# Mutating a nanobody against sulfur reduction protein DsrE

The target is DsrE from a Thermoproteota archaeon: MKRLVVYLAAPPYTSQLAEIALDICEKALDKGYDVCLFLYMDGVHLPKRGQRPLCLPNAERRLSTLIARGLRVFSCARCAGARGYGSSGYVHGVEVSSIYKLPELLKSGAKLIALGE

The starting binder is a nanobody (VHH): QVQLVESGGGSVQAGGSLRLSCVASGDTFRIWWVGWFRQAPGKEREGVAALLRRSGGTYYADSVKGRFTVSLDNAKNTVYLQMNSLKPEDTALYYCAAIVQIGETDDYYIYEVYWGQGTQVTVSA

Structure prediction before any mutation:
Amino acid sequence: MKRLVVYLAAPPYTSQLAEIALDICEKALDKGYDVCLFLYMDGVHLPKRGQRPLCLPNAERRLSTLIARGLRVFSCARCAGARGYGSSGYVHGVEVSSIYKLPELLKSGAKLIALGE
Amino acid sequence: QVQLVESGGGSVQAGGSLRLSCVASGDTFRIWWVGWFRQAPGKEREGVAALLRRSGGTYYADSVKGRFTVSLDNAKNTVYLQMNSLKPEDTALYYCAAIVQIGETDDYYIYEVYWGQGTQVTVSA
């Protein structure tokens, strides 16, 4: 099974980048990839529990649906901590890990797609 | 298309210093992330130090903070790991790794990781 790693450094509800990242993850899951989403900088807001985006598609609900389909989600520990997140602030299934996780995920010859910087 | 070659390993007494070099060749201006890992016999490979080129951020494992310094010489395409106050538990095979841009679209960048073959560091008591 080929792995795709998607890196997102942009928050939901600010630009299209978070939606594009989730679109890529969904399409890769549809194609049978082992899909990993690594969240950095403001991307660590994506899995926040309790989002209420009245006029916008709910990013928390969409992410939870993709996790249930096998999406593996990693949130940068340093970035999450700086923004006040602990393990209880996220939807179920999100692993908090370090930036060193990124090259480890790529060891199997996976490709990385990066959005946001 | 990127090759990484480590050097500078060797044997040193506890308390000593070594400087590892990782020379990158090929399409090196596309390197986004570069860092050092190590693996001691019978242990899992662990991250040691890393540098993100564009943001300038540096990261160190807790076990090496204050003793190791990662740096980059862009003119030579070389990343260094300065290792001071070495301890026997620093004995390991040290690898460098780079995440390199191999493509882009209007919306995102595509990267791959490249690994060196490693350089041995041995610290005697």

The site on DsrE combines helix and strand. A helical stretch presents I99, Y100, L102, P103 and L106 beside the charged E104 and K107. The strand from K111 to L115 offers backbone hydrogen bonds and further nonpolar side chains, with helical I20 and I24 nearby.

In the starting nanobody, CDR1, CDR2 and several framework residues meet the helical stretch, while CDR3 touches it and also pairs with the strand. Residues are numbered sequentially along each chain, without an antibody numbering scheme. Each candidate is made from the parent, the best design so far, and compared with it. All structures and outcomes are computed, so experiments might show something different.

## Candidate 1: V113M

With V113M in CDR3, predicted binding is much stronger. Valine touches only target L106, whereas the longer, flexible methionine also reaches P103 and K107. That reach plausibly helps, although other contacts shift too: binder F37 and R45 engage target K107, for example, while CDR2 gives up packing against target Y40 and R78. This candidate becomes the parent.

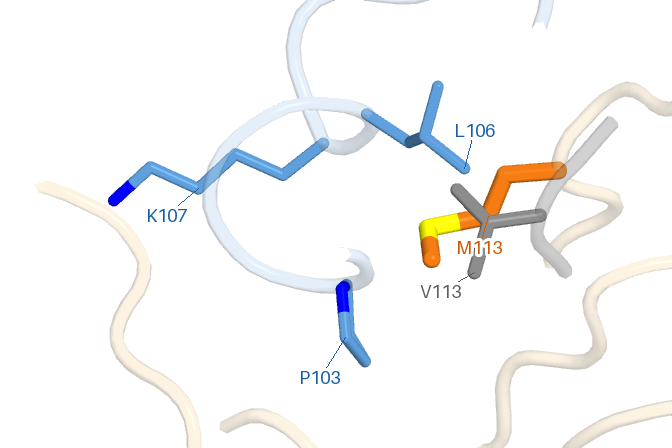
V113M beside target P103, L106 and K107, with the old side chain gray, the new one orange and target residues blue. In every panel, a dashed line is a polar contact in that particular model; a bond that most other predictions lack is treated as absent in the text.

## Candidate 2: Y108N

The calculation strongly disfavors Y108N in CDR3. The parent's tyrosine lies against target I24, I113 and L115, a hydrophobic patch that a small, polar amide would probably cover poorly. The mutant cannot be placed reliably on the target, so its contacts are unknown.

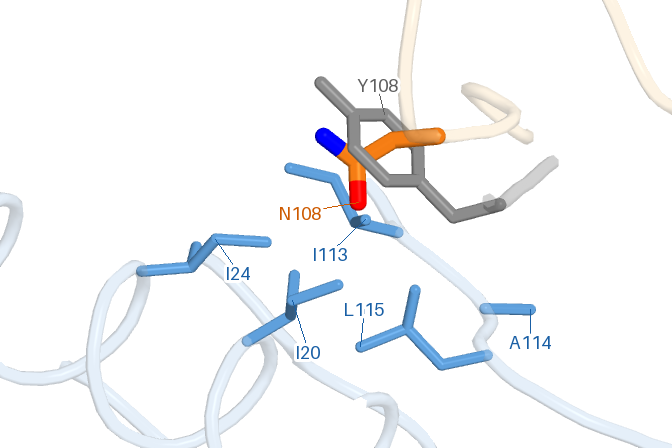
Y108N with target I20, I24, I113, A114 and L115.

## Candidate 3: M113W

M113W makes predicted binding much weaker. Methionine fits against target P103, L106 and K107, but no dependable arrangement emerges for the tryptophan variant. A broad, rigid ring may be too bulky for a space that accepts a flexible chain.

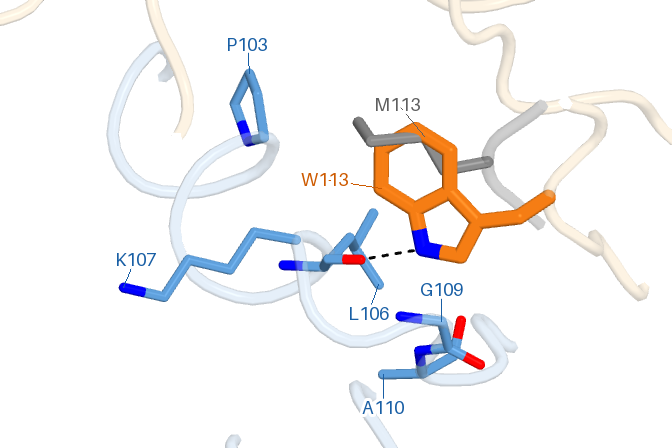
M113W with target P103, L106, K107, G109 and A110.

## Candidate 4: Y59L

Predicted binding is weaker with Y59L in CDR2. Tyrosine rests against target Y100 in the parent, and leucine keeps that contact while adding target I99. The contacts alone do not explain the loss, though an aromatic partner may suit Y100 better.

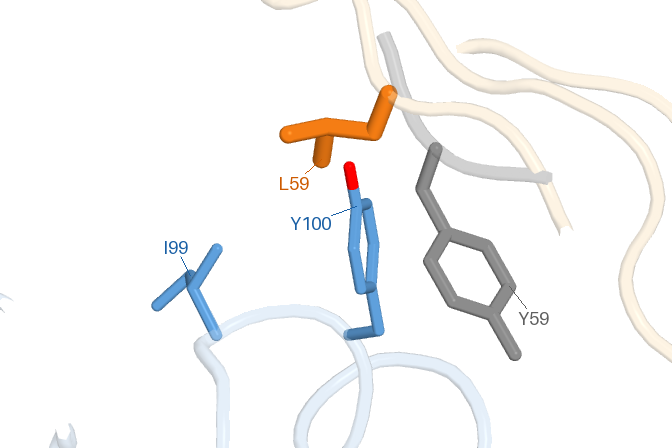
Y59L beside target I99 and Y100.

## Candidate 5: W33Y

W33Y, in CDR1, is strongly disfavored. Tryptophan contacts target Y100 and P103, while tyrosine retains only P103. Binder Y59 gains interactions, but framework contacts with target E104 and K107 are lost. The cost may come from this rearrangement or from bringing a hydroxyl to a largely nonpolar surface.

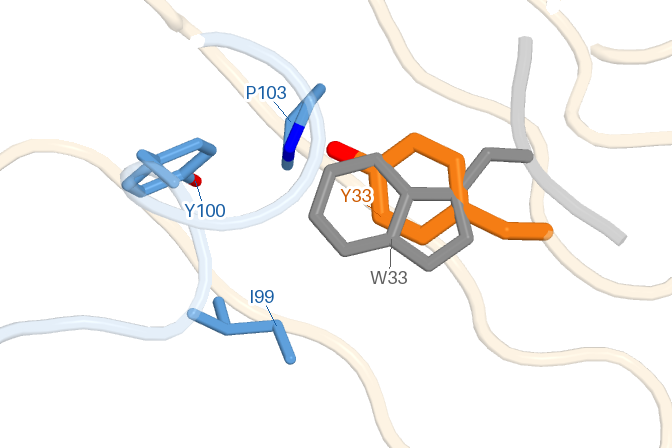
W33Y beside target I99, Y100 and P103.

## Candidate 6: Y108G

Y108G weakens predicted binding. Without a side chain, this position loses its packing against target I24, I113 and L115 and only grazes A114 and L115. Together with the asparagine result, this suggests that the patch needs a large hydrophobic surface to cover it.

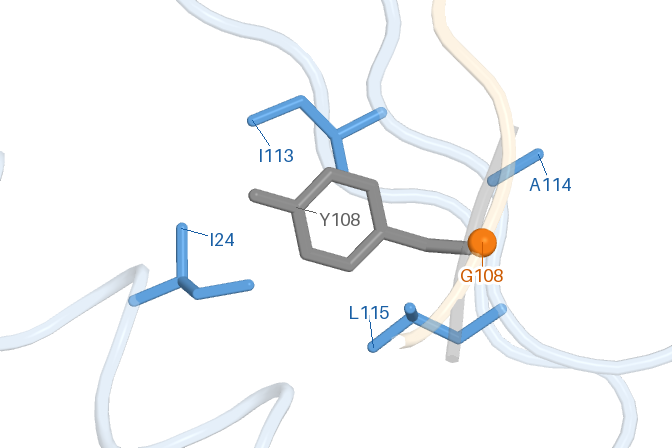
Y108G with target I24, I113, A114 and L115.

## Candidate 7: I99V

Predicted binding is much weaker after I99V in the binder's CDR3. Isoleucine spans target P103 and L106, whereas valine, one carbon smaller, reaches only L106. So large a penalty for so small a change suggests that close packing against the proline matters.

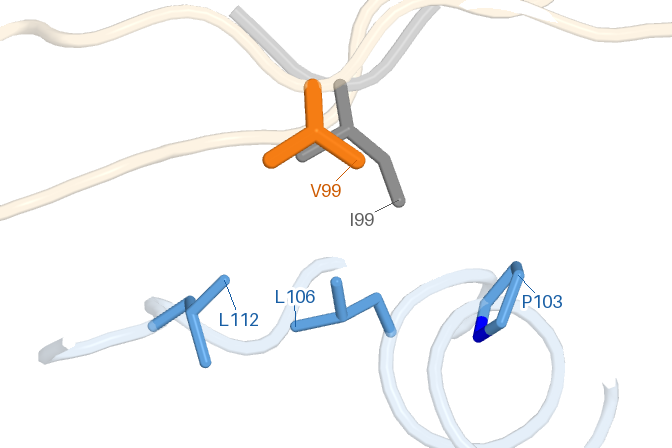
Binder mutation I99V with target P103, L106 and L112.

## Candidate 8: I99L

The calculation disfavors I99L in the binder. Leucine keeps target L106 but trades P103 for L112. It matches isoleucine in size and branches differently, so shape appears to count. Both replacements lose the proline contact, and the parent keeps isoleucine.

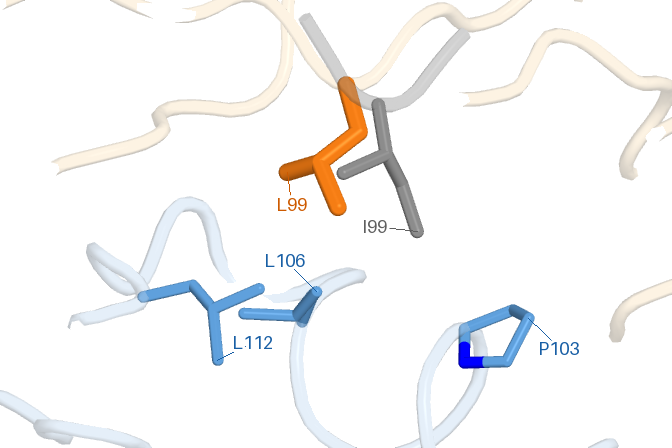
Binder mutation I99L with target P103, L106 and L112.

## Candidate 9: W33F

W33F is favored by the calculation. Phenylalanine preserves tryptophan's contacts with target Y100 and P103 and adds target I99 and L102. The smaller ring seems to settle more fully against the helix. Tyrosine differs from it only by a hydroxyl, which points to polarity as the likely problem with W33Y. The new parent carries V113M + W33F.

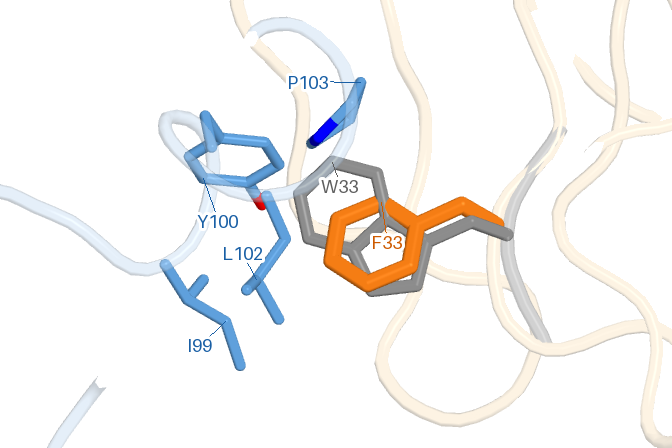
W33F beside target I99, Y100, L102 and P103.

## Candidate 10: E112Y

E112Y in CDR3 leaves predicted binding about the same. Glutamate forms a salt bridge with target K111, while tyrosine lies along target G109, A110 and K111. The new packing may offset the lost charge pair, or neither may contribute much. The parent retains glutamate.

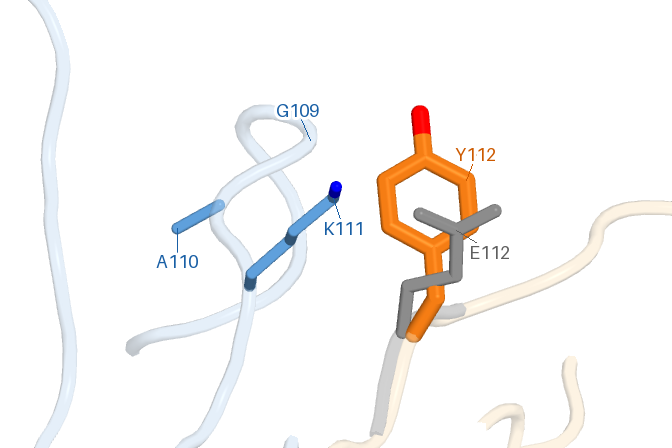
E112Y beside target G109, A110 and K111.

## Candidate 11: A50Y

Predicted binding is stronger with A50Y in CDR2. Alanine scarcely reaches target Y100. Tyrosine packs against Y100, P103 and E104 and forms a hydrogen bond to E104. The ring probably fills unused space, and here the hydroxyl has a carboxylate to accept its hydrogen. The parent is now V113M + W33F + A50Y.

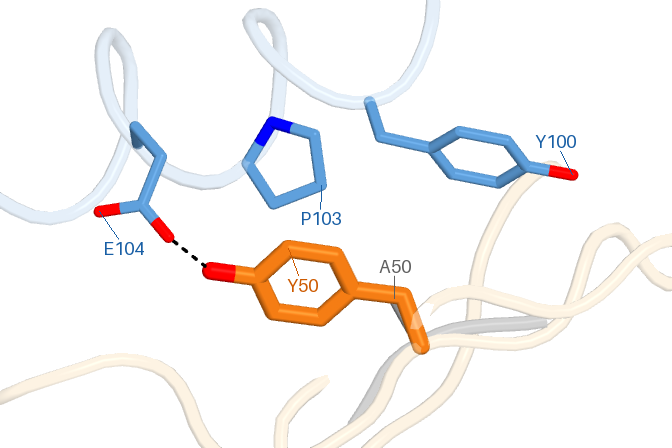
A50Y beside target Y100, P103 and E104.

## Candidate 12: D107N

The calculation is essentially indifferent to D107N in CDR3. Aspartate and asparagine are similar in shape and both touch target I20, so the negative charge appears unimportant here. The mutation is not carried forward.

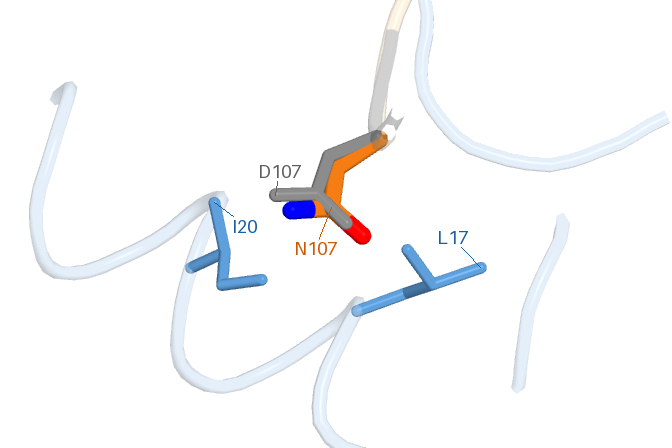
D107N with target L17 and I20.

## Candidate 13: Y50R

Y50R gives weaker predicted binding. Arginine covers the same target residues as tyrosine, forms a salt bridge with E104 and donates a hydrogen bond to the Y100 backbone. However, binder F33 loses target L102, and binder T58 loses its backbone hydrogen bond to target Y100. These losses, or the cost of stripping water from a charged group, may outweigh the gains.

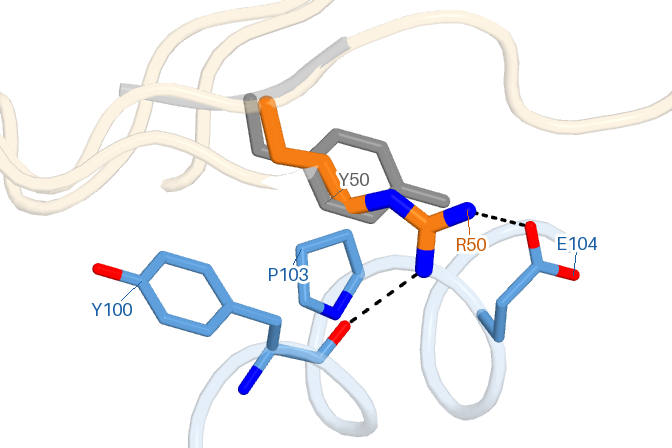
Y50R beside target Y100, P103 and E104.

## Candidate 14: Y108W

With Y108W, predicted binding is roughly unchanged. Tryptophan maintains the contacts with target I24, I113 and L115 and extends to I20. Either aromatic ring seems sufficient to cover the patch, and tyrosine stays.

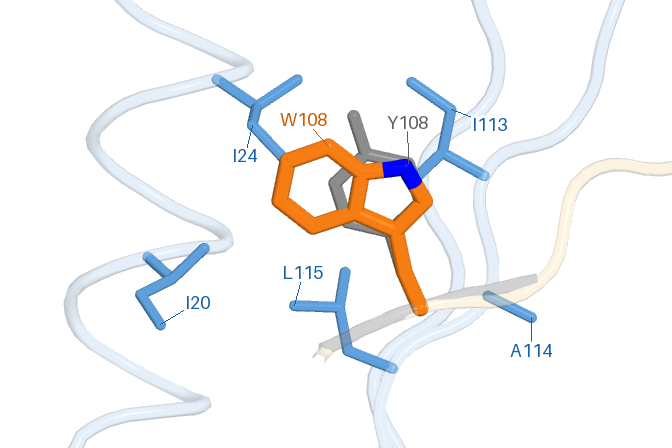
Y108W with target I20, I24, I113, A114 and L115.

## Candidate 15: M113Q

M113Q is neither favored nor disfavored. Glutamine still packs against target L106, but replaces methionine's packing against P103 and K107 with a hydrogen bond to the P103 backbone. Binder I99 also picks up target L102. Given the results for valine and tryptophan, length and flexibility may matter more here than hydrophobicity. Methionine is retained.

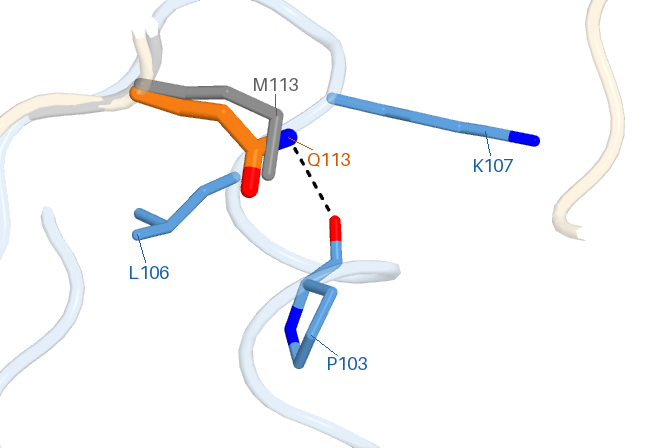
M113Q beside target P103, L106 and K107.

## Candidate 16: F33I

F33I makes little difference to predicted binding. Isoleucine holds target L102 and P103 but lets go of target I99 and Y100. Neighbors may compensate, as binder L52 now meets target I99 and binder I99 meets target L102. A ring therefore seems optional at position 33, although the parent keeps phenylalanine.

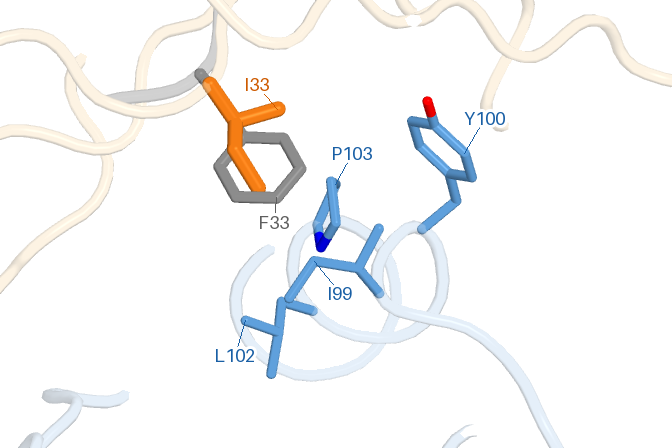
F33I beside target I99, Y100, L102 and P103.

## Candidate 17: G57A

Predicted binding stays about level with G57A in CDR2. Glycine and alanine both merely brush target Y100. Binder T58 loses its backbone hydrogen bond to that residue without evident cost, suggesting that the bond is dispensable. The mutation is not kept.

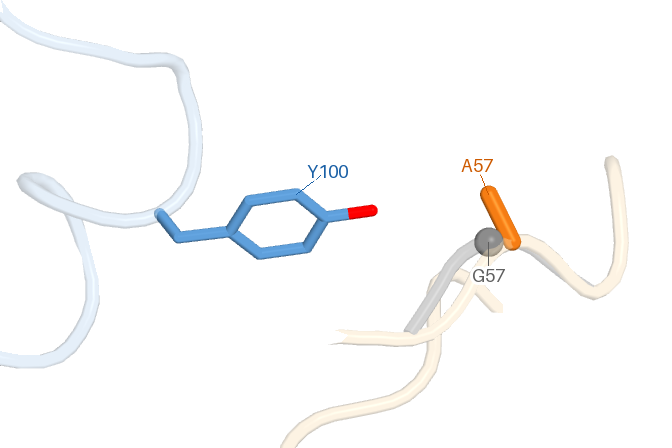
G57A beside target Y100.

## The final design: W33F + A50Y + V113M

Candidate 11 is the best design overall, with much stronger predicted binding than the starting nanobody and a confidently modelled interface.

Its sequence is: QVQLVESGGGSVQAGGSLRLSCVASGDTFRIWFVGWFRQAPGKEREGVAYLLRRSGGTYYADSVKGRFTVSLDNAKNTVYLQMNSLKPEDTALYYCAAIVQIGETDDYYIYEMYWGQGTQVTVSA

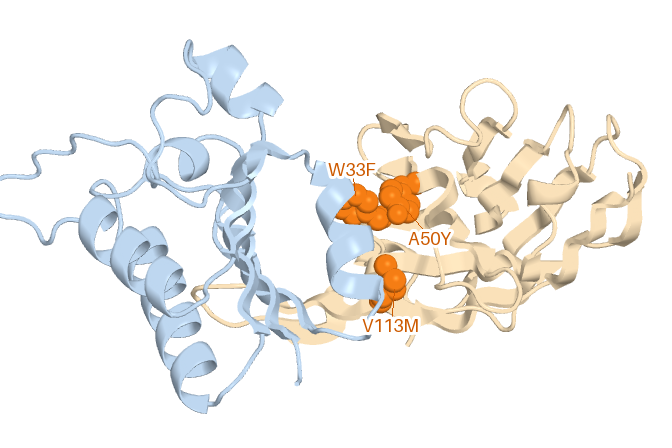
The final complex, with the target pale blue, the binder pale orange and the side chains from W33F + A50Y + V113M as orange spheres.

## What this target wants from a binder

The predictions favor close packing around target P103 and L106. Binder position 33 does best with a wholly nonpolar side chain, phenylalanine or isoleucine. Position 99 prefers isoleucine, which reaches both of those target residues, and position 113 suits a flexible, unbranched chain such as methionine or glutamine. Beside target Y100, tyrosine is favored at positions 50 and 59, with Y50 also donating a hydrogen bond to target E104.

Along the strand, the modelled interface pairs the backbones of binder Y109 and Y111 with target A114 and L112, while binder W32 contacts target Y7, L102 and L112. These positions remain untested by mutation. Position 108 favors a large aromatic, tyrosine or tryptophan, over target I24, I113 and L115.

The predictions argue against tyrosine at binder position 33, arginine in place of Y50, leucine at 59, valine or leucine at 99, small residues at 108 and tryptophan at 113. They give little reason to pursue salt bridges, since removing one at position 112 is neutral and introducing one at position 50 accompanies weaker predicted binding. Side chains shaped to the target's nonpolar surfaces appear to be the better choice.